The target is a DsrE family protein from a Chloroflexota bacterium.

Target sequence: MHLVLCLLSGPRSEGAHTVKALATAALEGGHRVSVFLAGDGTGHGETLAPLRQAGARVVGCSADAAVRGWDRPGMPGRGSFVDLGEMAADADHLLVF

Starting minibinder sequence: SNASYSSGNIPPSAEIIDFYKTIIKALEQLIAEAPSEEDREDYTEMKEYFEEDLAETEAEYAAEEAEEN

Here is the predicted structure of the unmutated complex.
Amino acid sequence: MHLVLCLLSGPRSEGAHTVKALATAALEGGHRVSVFLAGDGTGHGETLAPLRQAGARVVGCSADAAVRGWDRPGMPGRGSFVDLGEMAADADHLLVF
Amino acid sequence: SNASYSSGNIPPSAEIIDFYKTIIKALEQLIAEAPSEEDREDYTEMKEYFEEDLAETEAEYAAEEAEEN
């Protein structure tokens, strides 16, 4: 199974905690996980680094991060909504937070 | 290589059932720890969505096994 998690909510919401919980569970079950960070969700990059280390694909919208002043050199998983489109086309489930 | 892996060793419905049970278990923990009633309601609604899919898949899987016997 391939689970795609799109995180739109910022650091003050439960969205990142939800994404981490579901992604960790799915990865431990041997399923594929992709995480896309958009809008205010682009502020969570370092918080989700353990998911990348556990095998999840974690990609964030560079444009959304730049508009919010969060786009920094060396941020892992920089991308665009093209990457979300590719993830969604291959997803068995897509959840938005 | 001479290794032949058949997807028939693990039925597709068994993998799907495992996925749903995994997600439901994670949602139960999120419900127990929810910081607000709104978050709890959101998690419960998501859990119910996956519980419905699980129930359909389990029934389909059980019916297929009964026919094979």
């Amino acid at each position: 199974m391939h689970l795609v998690l799109c995180l739109l909510s910022g650091p003050r919401s439960e969205g990142a905690h939800t994404v981490k919980a579901l992604a960790t569970a799915a990865l431990e079950g041997g399923h594929r996980v992709s995480v896309f960070l958009a809008g205010d969700g682009t502020g969570h990059g370092e918080t989700l680094a353990p998911l990348r280390q556990a095998g999840a694909r974690v990609v964030g919208c560079s444009a959304d991060a730049a508009v919010r002043g969060w786009d920094r050199p060396g941020m892992p998983g920089r991308g665009s909504f093209v990457d979300l489109g590719e993830m969604a086309a291959d997803a068995d489930h897509l959840l938005v937070f | 290589s001479n290794a032949s892996y058949s997807s028939g060793n693990i039925p597709p419905s068994a993998e799907i059932i495992d996925f749903y049970k995994t997600i439901i278990k994670a949602l139960e923990q999120l419900i127990a720890e929810a910081p607000s009633e709104e978050d709890r309601e959101d998690y419960t609604e998501m859990k119910e969505y996956f519980e419905e899919d699980l129930a359909e898949t389990e029934a389909e899987y059980a019916a297929e096994e009964a026919e094979e016997n």

All structures and binding outcomes described here come from computation rather than experiment.

## Mutant 1

The binder carrying p.Thr22Ile + p.Tyr43Arg + p.Asp53Ala is predicted to bind better than the starting sequence and becomes the working design. At binder position 43, tyrosine's hydrogen bond and packing with target Thr18 give way to an arginine salt bridge with target Glu14. This may offset the repulsion between that glutamate and binder Asp39. Ile22 rests on target Ala25 as threonine did, Ala53 makes no steady contact, and binder Glu33 gains a hydrogen bond to target His17. No single mutation can be credited.

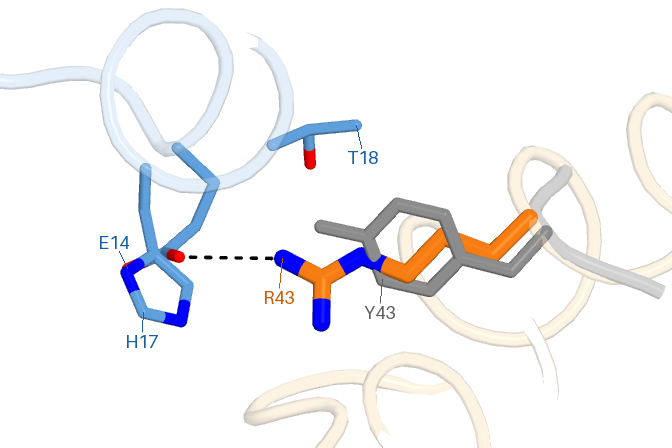
Close-up of p.Tyr43Arg with target Glu14, His17 and Thr18, showing the old side chain in gray, the new one in orange and target residues in blue. The close-ups each come from a single predicted structure, whose polar contacts are dashed; a bond that most other predictions lack is treated as absent in the text.

## Mutant 2

The pair p.Arg43Phe + p.Tyr49His is expected to hurt and is not kept. Phe43 lies against target Thr18 but, being uncharged, cannot maintain the salt bridge to target Glu14. The shorter His49 loses tyrosine's hydrogen bond and packing with target His93, and binder Asp39 no longer packs against target Glu14. Losses at either site could account for the decline.

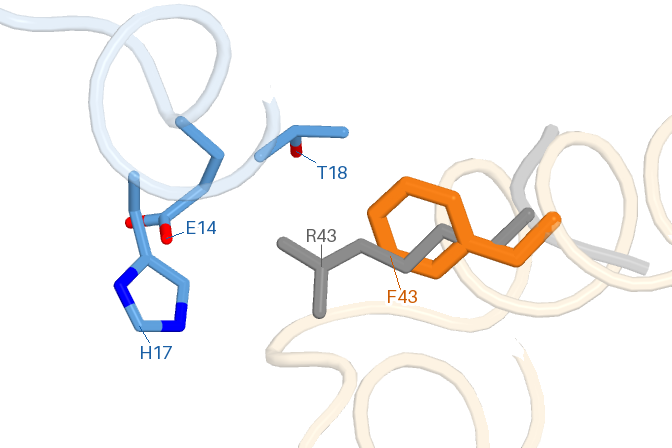
Position 43 in p.Arg43Phe, with target Glu14, His17 and Thr18.

## Mutant 3

Together, p.Ile23Gln + p.Leu27Ala + p.Phe50Trp are predicted to be neutral, so the working design stands. Gln23 settles against target Leu22 while the small Ala27 loses it, and Trp50 gives up phenylalanine's contacts with target His93 and Leu95. The binder also shifts, moving its Phe19 from target Met1 and Leu3 to target Leu95. The new contacts may roughly compensate for the old ones.

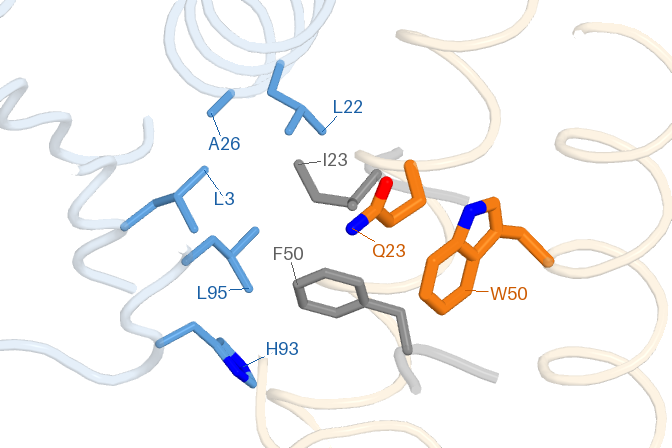
The mutations p.Ile23Gln + p.Phe50Trp, with target Leu3, Leu22, Ala26, His93 and Leu95.

## Mutant 4

With p.Ile16Phe + p.Ile22Leu + p.Pro35Met, predicted binding is essentially unchanged, and none is retained. In the binder's first helix, Phe16 covers target Met1 as isoleucine did, while Leu22 only grazes target Ala25, Gly29 and His31. In the following loop, Met35 loses proline's contact with target Glu14. These positions appear to tolerate different nonpolar shapes.

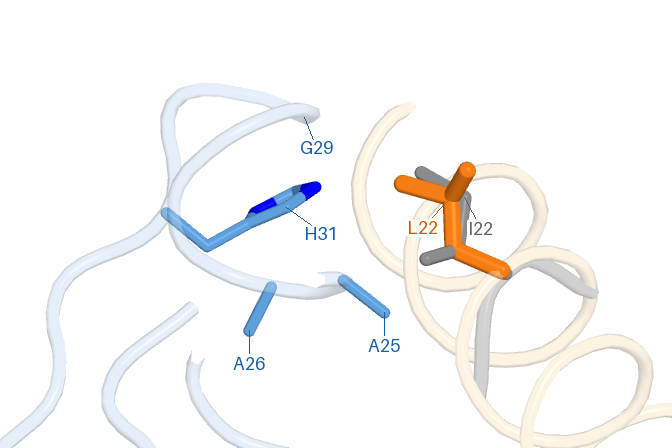
View of p.Ile22Leu beside target Ala25, Ala26, Gly29 and His31.

## Mutant 5

Introducing p.Ile22Thr + p.Phe50His makes little predicted difference and leaves the working design in place. Thr22, branched like isoleucine, still sits on target Ala25. His50 preserves ring packing against target His93 and Leu95 and adds a hydrogen bond to the former. However, binder Tyr20 loses its bond to that histidine, and both it and binder Tyr49 stop packing there, suggesting an exchange of partners with no net gain.

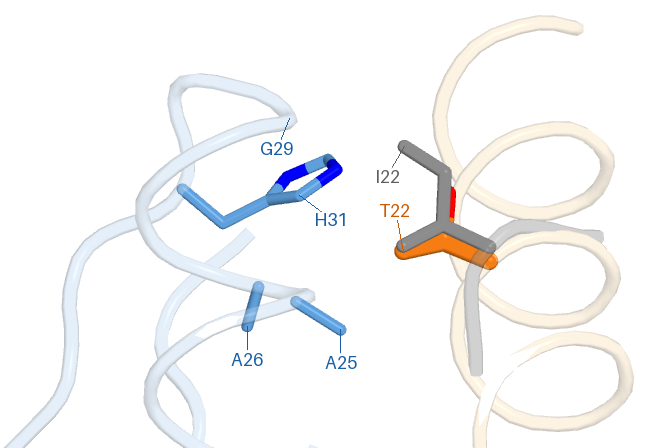
Position 22 in p.Ile22Thr, with target Ala25, Ala26, Gly29 and His31.

## Mutant 6

The combination p.Glu15Tyr + p.Tyr20Phe is predicted to be strongly deleterious and is discarded. In the working design, Glu15 lightly brushes target Met1 and His31, while Tyr20 packs against target Met1 and His93 and hydrogen-bonds to the latter. Phenylalanine lacks the hydroxyl for that bond, but mutant 5 tolerated losing the bond, so the new bulk at position 15 may also matter. The mutant cannot be reliably placed on the target, leaving the cause open.

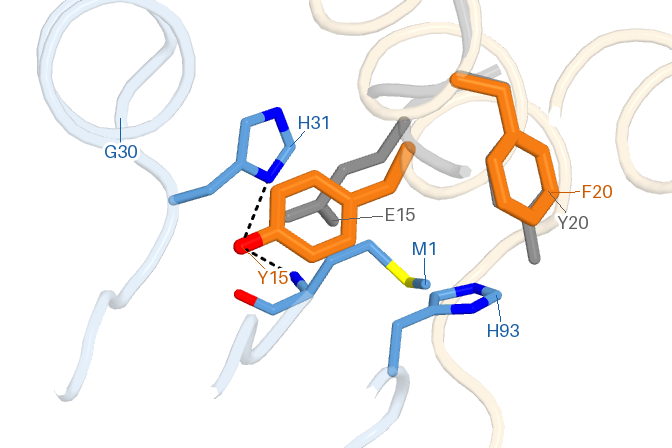
The mutations p.Glu15Tyr + p.Tyr20Phe, with target Met1, Gly30, His31 and His93.

## Mutant 7

A binder with p.Ala26Tyr + p.Met46Ile is predicted to bind far worse and is set aside. Binder Ala26 faces target Ala21, Leu22 and Ala25, where a tyrosine ring may not fit. Binder Met46, in the second helix, lies against target Phe97, which a shorter, stiffer isoleucine may struggle to reach. No dependable model of the complex emerges to test either explanation.

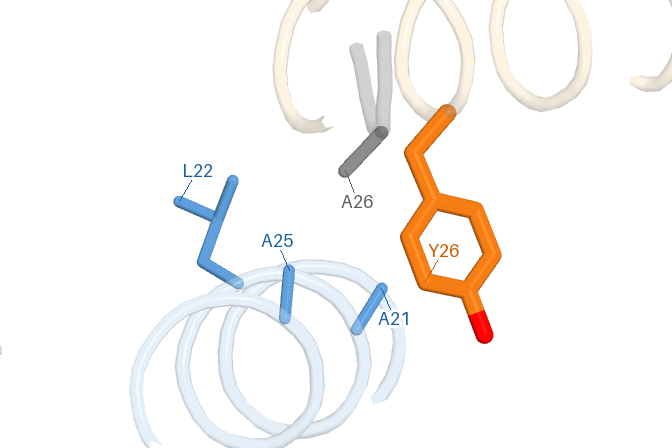
Close-up of p.Ala26Tyr with target Ala21, Leu22 and Ala25.

## Mutant 8

Combining p.Asp18Leu + p.Asp39Pro yields a much poorer predicted binder, which is not pursued. Leu18 loses aspartate's slight contact with target His31. Pro39 still touches target Glu14 and removes an unfavorable pairing of negative charges, but proline may disturb the second helix. Elsewhere, binder Phe19 leaves target Leu3 and binder Leu30 leaves target Leu22. This lost hydrophobic packing could contribute, although it does not clearly explain so large a drop.

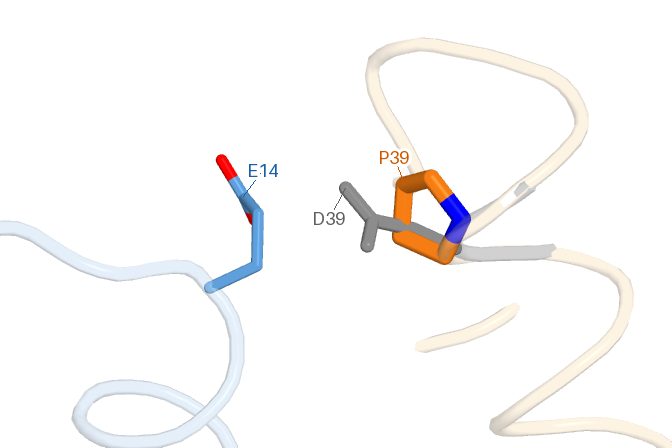
View of p.Asp39Pro beside target Glu14.

## Mutant 9

The mutations p.Phe19Leu + p.Ala26Gln are expected to hurt badly and are dropped. The ring of binder Phe19 spans target Met1, Leu3 and His31, a surface that leucine would probably cover less fully. Glutamine again enlarges position 26 opposite the target helix, so crowding there would fit both this result and mutant 7. The modelled placement is too uncertain to reveal new contacts.

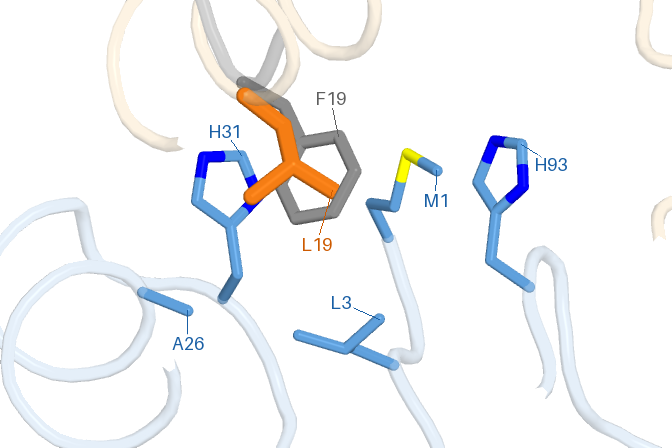
Position 19 in p.Phe19Leu, with target Met1, Leu3, Ala26, His31 and His93.

## Mutant 10

For p.Leu30Gln + p.Pro35Ile, the predicted effect is neutral, and the working design is unchanged. Gln30 gives up leucine's contact with target Leu22 but stays against target Thr18 and Ala21, hydrogen-bonding to the threonine's side chain and backbone. Ile35 keeps proline's packing on target Glu14 and, unlike proline, can donate a backbone hydrogen bond to it. Binder Ser36 also bonds to that glutamate, but binder Arg43 loses its salt bridge, perhaps cancelling the gains.

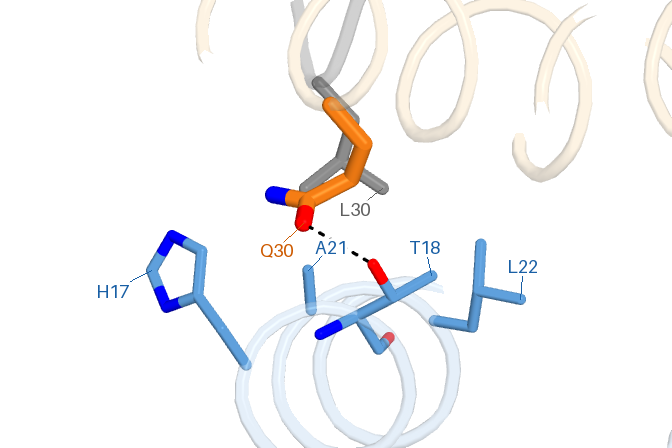
Close-up of p.Leu30Gln with target His17, Thr18, Ala21 and Leu22.

## Mutant 11

The double mutant p.Pro35Asn + p.Tyr49Asn is predicted to bind about as well as the working design and is not adopted. Asn35 retains only a glancing contact with target Glu14, and Asn49 loses tyrosine's hydrogen bond and packing with target His93. Both original contacts therefore seem dispensable, which points toward Arg43 as the likelier loss in mutant 2.

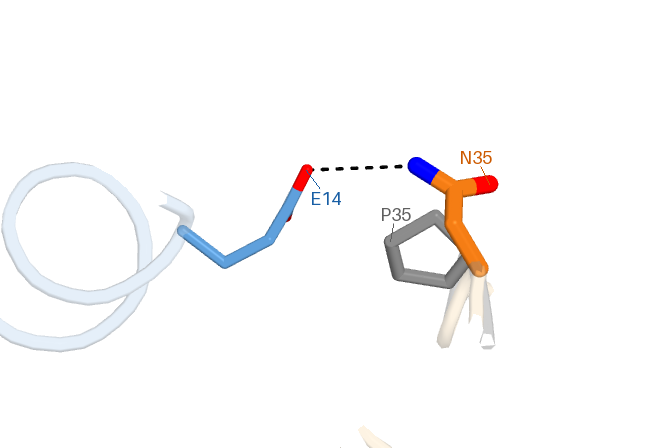
View of p.Pro35Asn beside target Glu14.

## Mutant 12

Near the binder's N-terminus, p.Ala3Ile + p.Ser7Lys is predicted to be beneficial and gives the new working design. Neither original residue makes a steady target contact, whereas Ile3 packs against target Phe97 and Lys7 against target His93. Binder Gly8 gains a backbone hydrogen bond with target Asp92, and binder Ser6 and Ile10 meet target Leu94 and His93, respectively. The longer side chains probably help seat this segment along the target's strand.

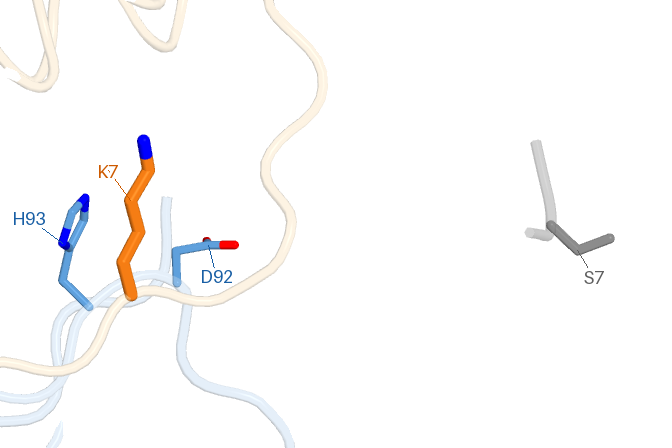
The p.Ser7Lys site with target Asp92 and His93, with the old binder laid onto the new pose.

## Mutant 13

The triple mutant p.Glu15Gln + p.Phe19Ile + p.Phe50Met is a far poorer predicted binder and is rejected. It removes the charge at position 15, the ring against target Met1, Leu3 and His31, and the ring against target His93 and Leu95. No credible bound arrangement is obtained. Because earlier mutants tolerated changes at position 50, Phe19 is a stronger suspect, though Glu15 cannot be excluded.

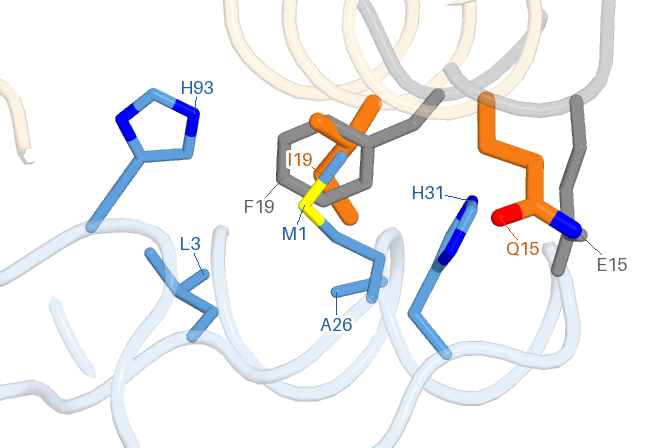
The mutations p.Phe19Ile + p.Glu15Gln, with target Met1, Leu3, Ala26, His31 and His93.

## Mutant 14

With p.Phe19Pro + p.Met46Phe, the binder is predicted to bind much worse, and the working design stays. Proline removes the ring that covers target Met1, Leu3 and His31 and may kink the first helix. Binder Met46 fits among target Thr18, Leu95 and Phe97, a space that may suit flexible methionine better than either phenylalanine or the earlier isoleucine. These remain inferences, since the mutant's position on the target is unresolved.

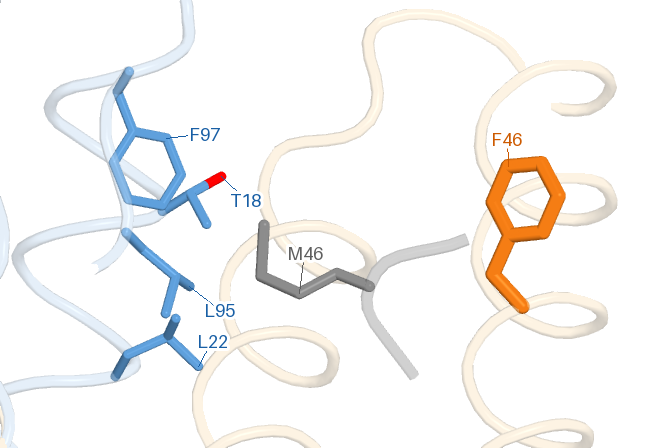
The p.Met46Phe site with target Thr18, Leu22, Leu95 and Phe97, with the mutant laid onto the earlier design's pose.

## Mutant 15

The pair p.Ile3Thr + p.Lys7Gln is predicted to be deleterious and is not carried forward. Thr3 loses isoleucine's packing on target Phe97 and only skims target Val96. Gln7 loses lysine's packing on target His93 and only skims target Asp92. Backbone hydrogen bonds from binder Ser4 to target Val96 and from binder Gly8 to target Asp92 also disappear, suggesting that these side chains helped hold the strands together.

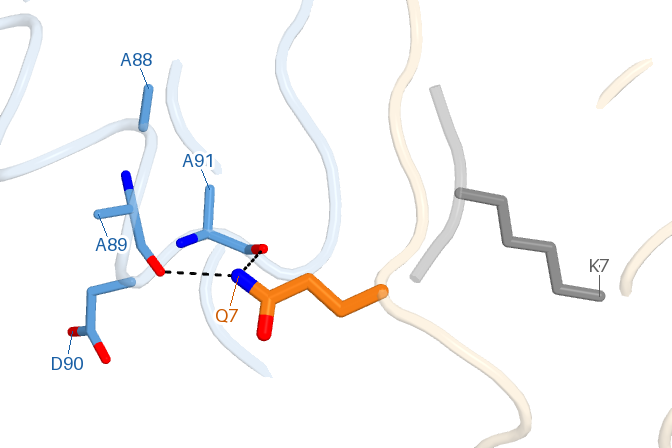
The p.Lys7Gln site with target Ala88, Ala89, Asp90 and Ala91, with the old binder laid onto the new pose.

## Mutant 16

Adding p.Ser4Phe + p.Ile16Ala is expected to help, and both enter the working design. Phe4 trades serine's backbone bond and packing with target Val96 for hydrophobic contact with target Leu95, while Ala16 still reaches target Met1. The strand pairing appears to slide by one residue: binder Tyr5 replaces Ser6 as the backbone partner of target Leu94, and binder Asn2 replaces Ile3 against target Phe97. The new alignment may explain the gain, but neither mutation is tested alone.

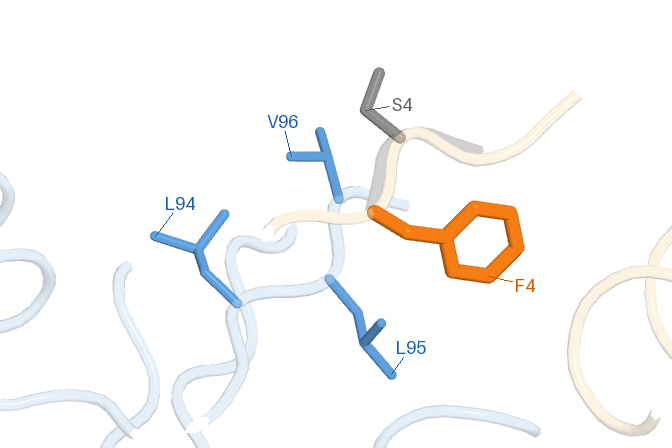
Close-up of p.Ser4Phe with target Leu94, Leu95 and Val96.

## Mutant 17

The combination p.Ser6Arg + p.Phe19Asn is predicted to bind far worse and is abandoned. Arg6 rests on target His93 as serine did. The small, polar Asn19 keeps target His31 but loses target Met1 and Leu3. Nearby, binder Glu15 and Ala16 lose their interactions with target Met1, and binder Asp18 loses its hydrogen bond to target His31. This pattern suggests that the Phe19 ring anchors the surrounding stretch of helix.

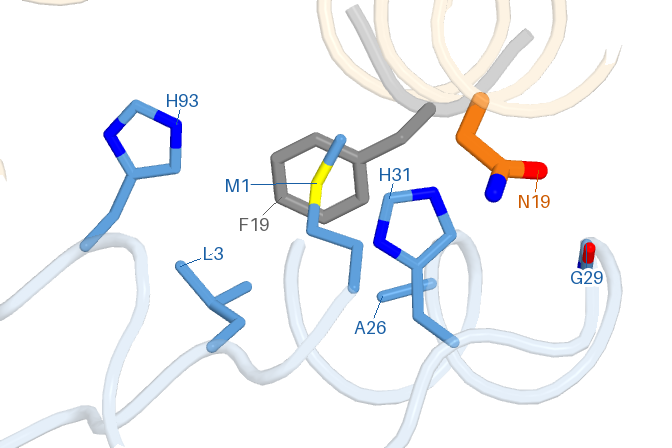
Position 19 in p.Phe19Asn, with target Met1, Leu3, Ala26, Gly29, His31 and His93.

## Mutant 18

The mutant p.Lys7Arg + p.Ala53Leu is a better predicted binder and becomes the working design. Arg7 keeps lysine's backbone hydrogen bond and packing with target Asp92 and adds a salt bridge, a plausible source of the gain. Leu53 just reaches target His93, where alanine made no steady contact. Binder Phe19 and Ile23 gain packing against target His93 and Leu22, respectively, while binder Tyr49 loses its hydrogen bond to the histidine.

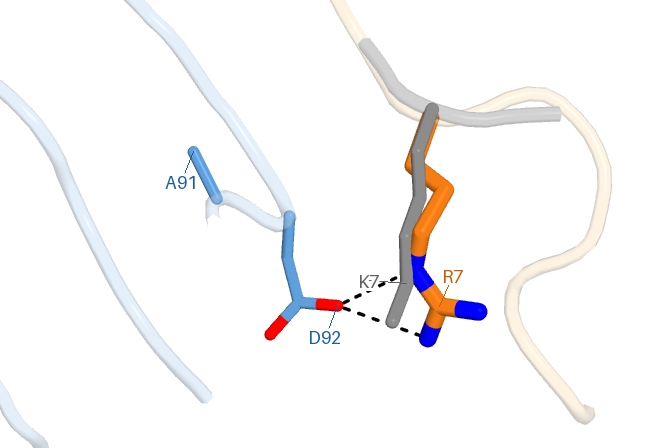
View of p.Lys7Arg beside target Ala91 and Asp92.

## Final design and target preferences

Mutant 18 is the best design overall, with a confidently modelled interface and far better predicted binding than the start. It carries p.Ala3Ile + p.Ser4Phe + p.Ser7Arg + p.Ile16Ala + p.Thr22Ile + p.Tyr43Arg + p.Asp53Leu.

Final sequence: SNIFYSRGNIPPSAEAIDFYKIIIKALEQLIAEAPSEEDREDRTEMKEYFEELLAETEAEYAAEEAEEN

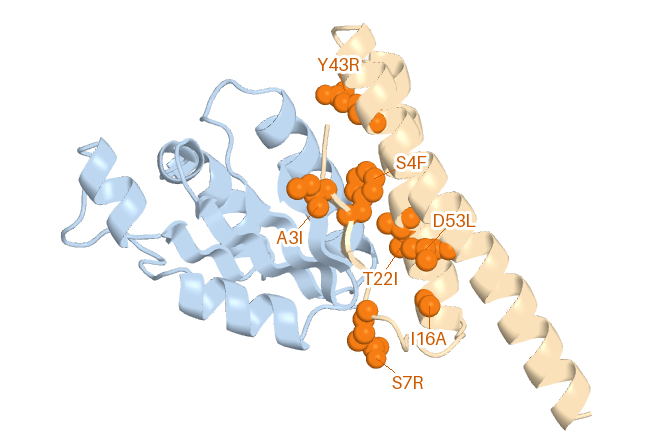
The final complex, with the target in pale blue, the binder in pale orange and side chains that differ from the start as orange spheres.

The predictions favor a binder whose N-terminal segment pairs backbone to backbone with target Asp92, Leu94 and Val96. Hydrophobic side chains suit this strand, with binder Ile3 against target Val96 and binder Phe4 against target Leu95. Positive charge is favored opposite two acidic residues, with binder Arg7 meeting target Asp92 and binder Arg43 meeting target Glu14.

In the binder's helices, the predictions favor an aromatic Phe19 over target Met1, Leu3, His31 and His93, a small Ala26 facing the target helix, and a flexible, nonpolar Met46 against target Leu95 and Phe97. Binder positions 16, 22, 30, 35, 49 and 50 appear more permissive.

Since every mutant combines mutations, the cautions are inferred rather than isolated. The predictions argue against small polar residues at binder positions 3 and 7 together, proline in the helices, and altering the polar residues Glu15, Asp18 and Tyr20. Most consistently, they disfavor enlarging binder Ala26 or replacing binder Met46 or Phe19.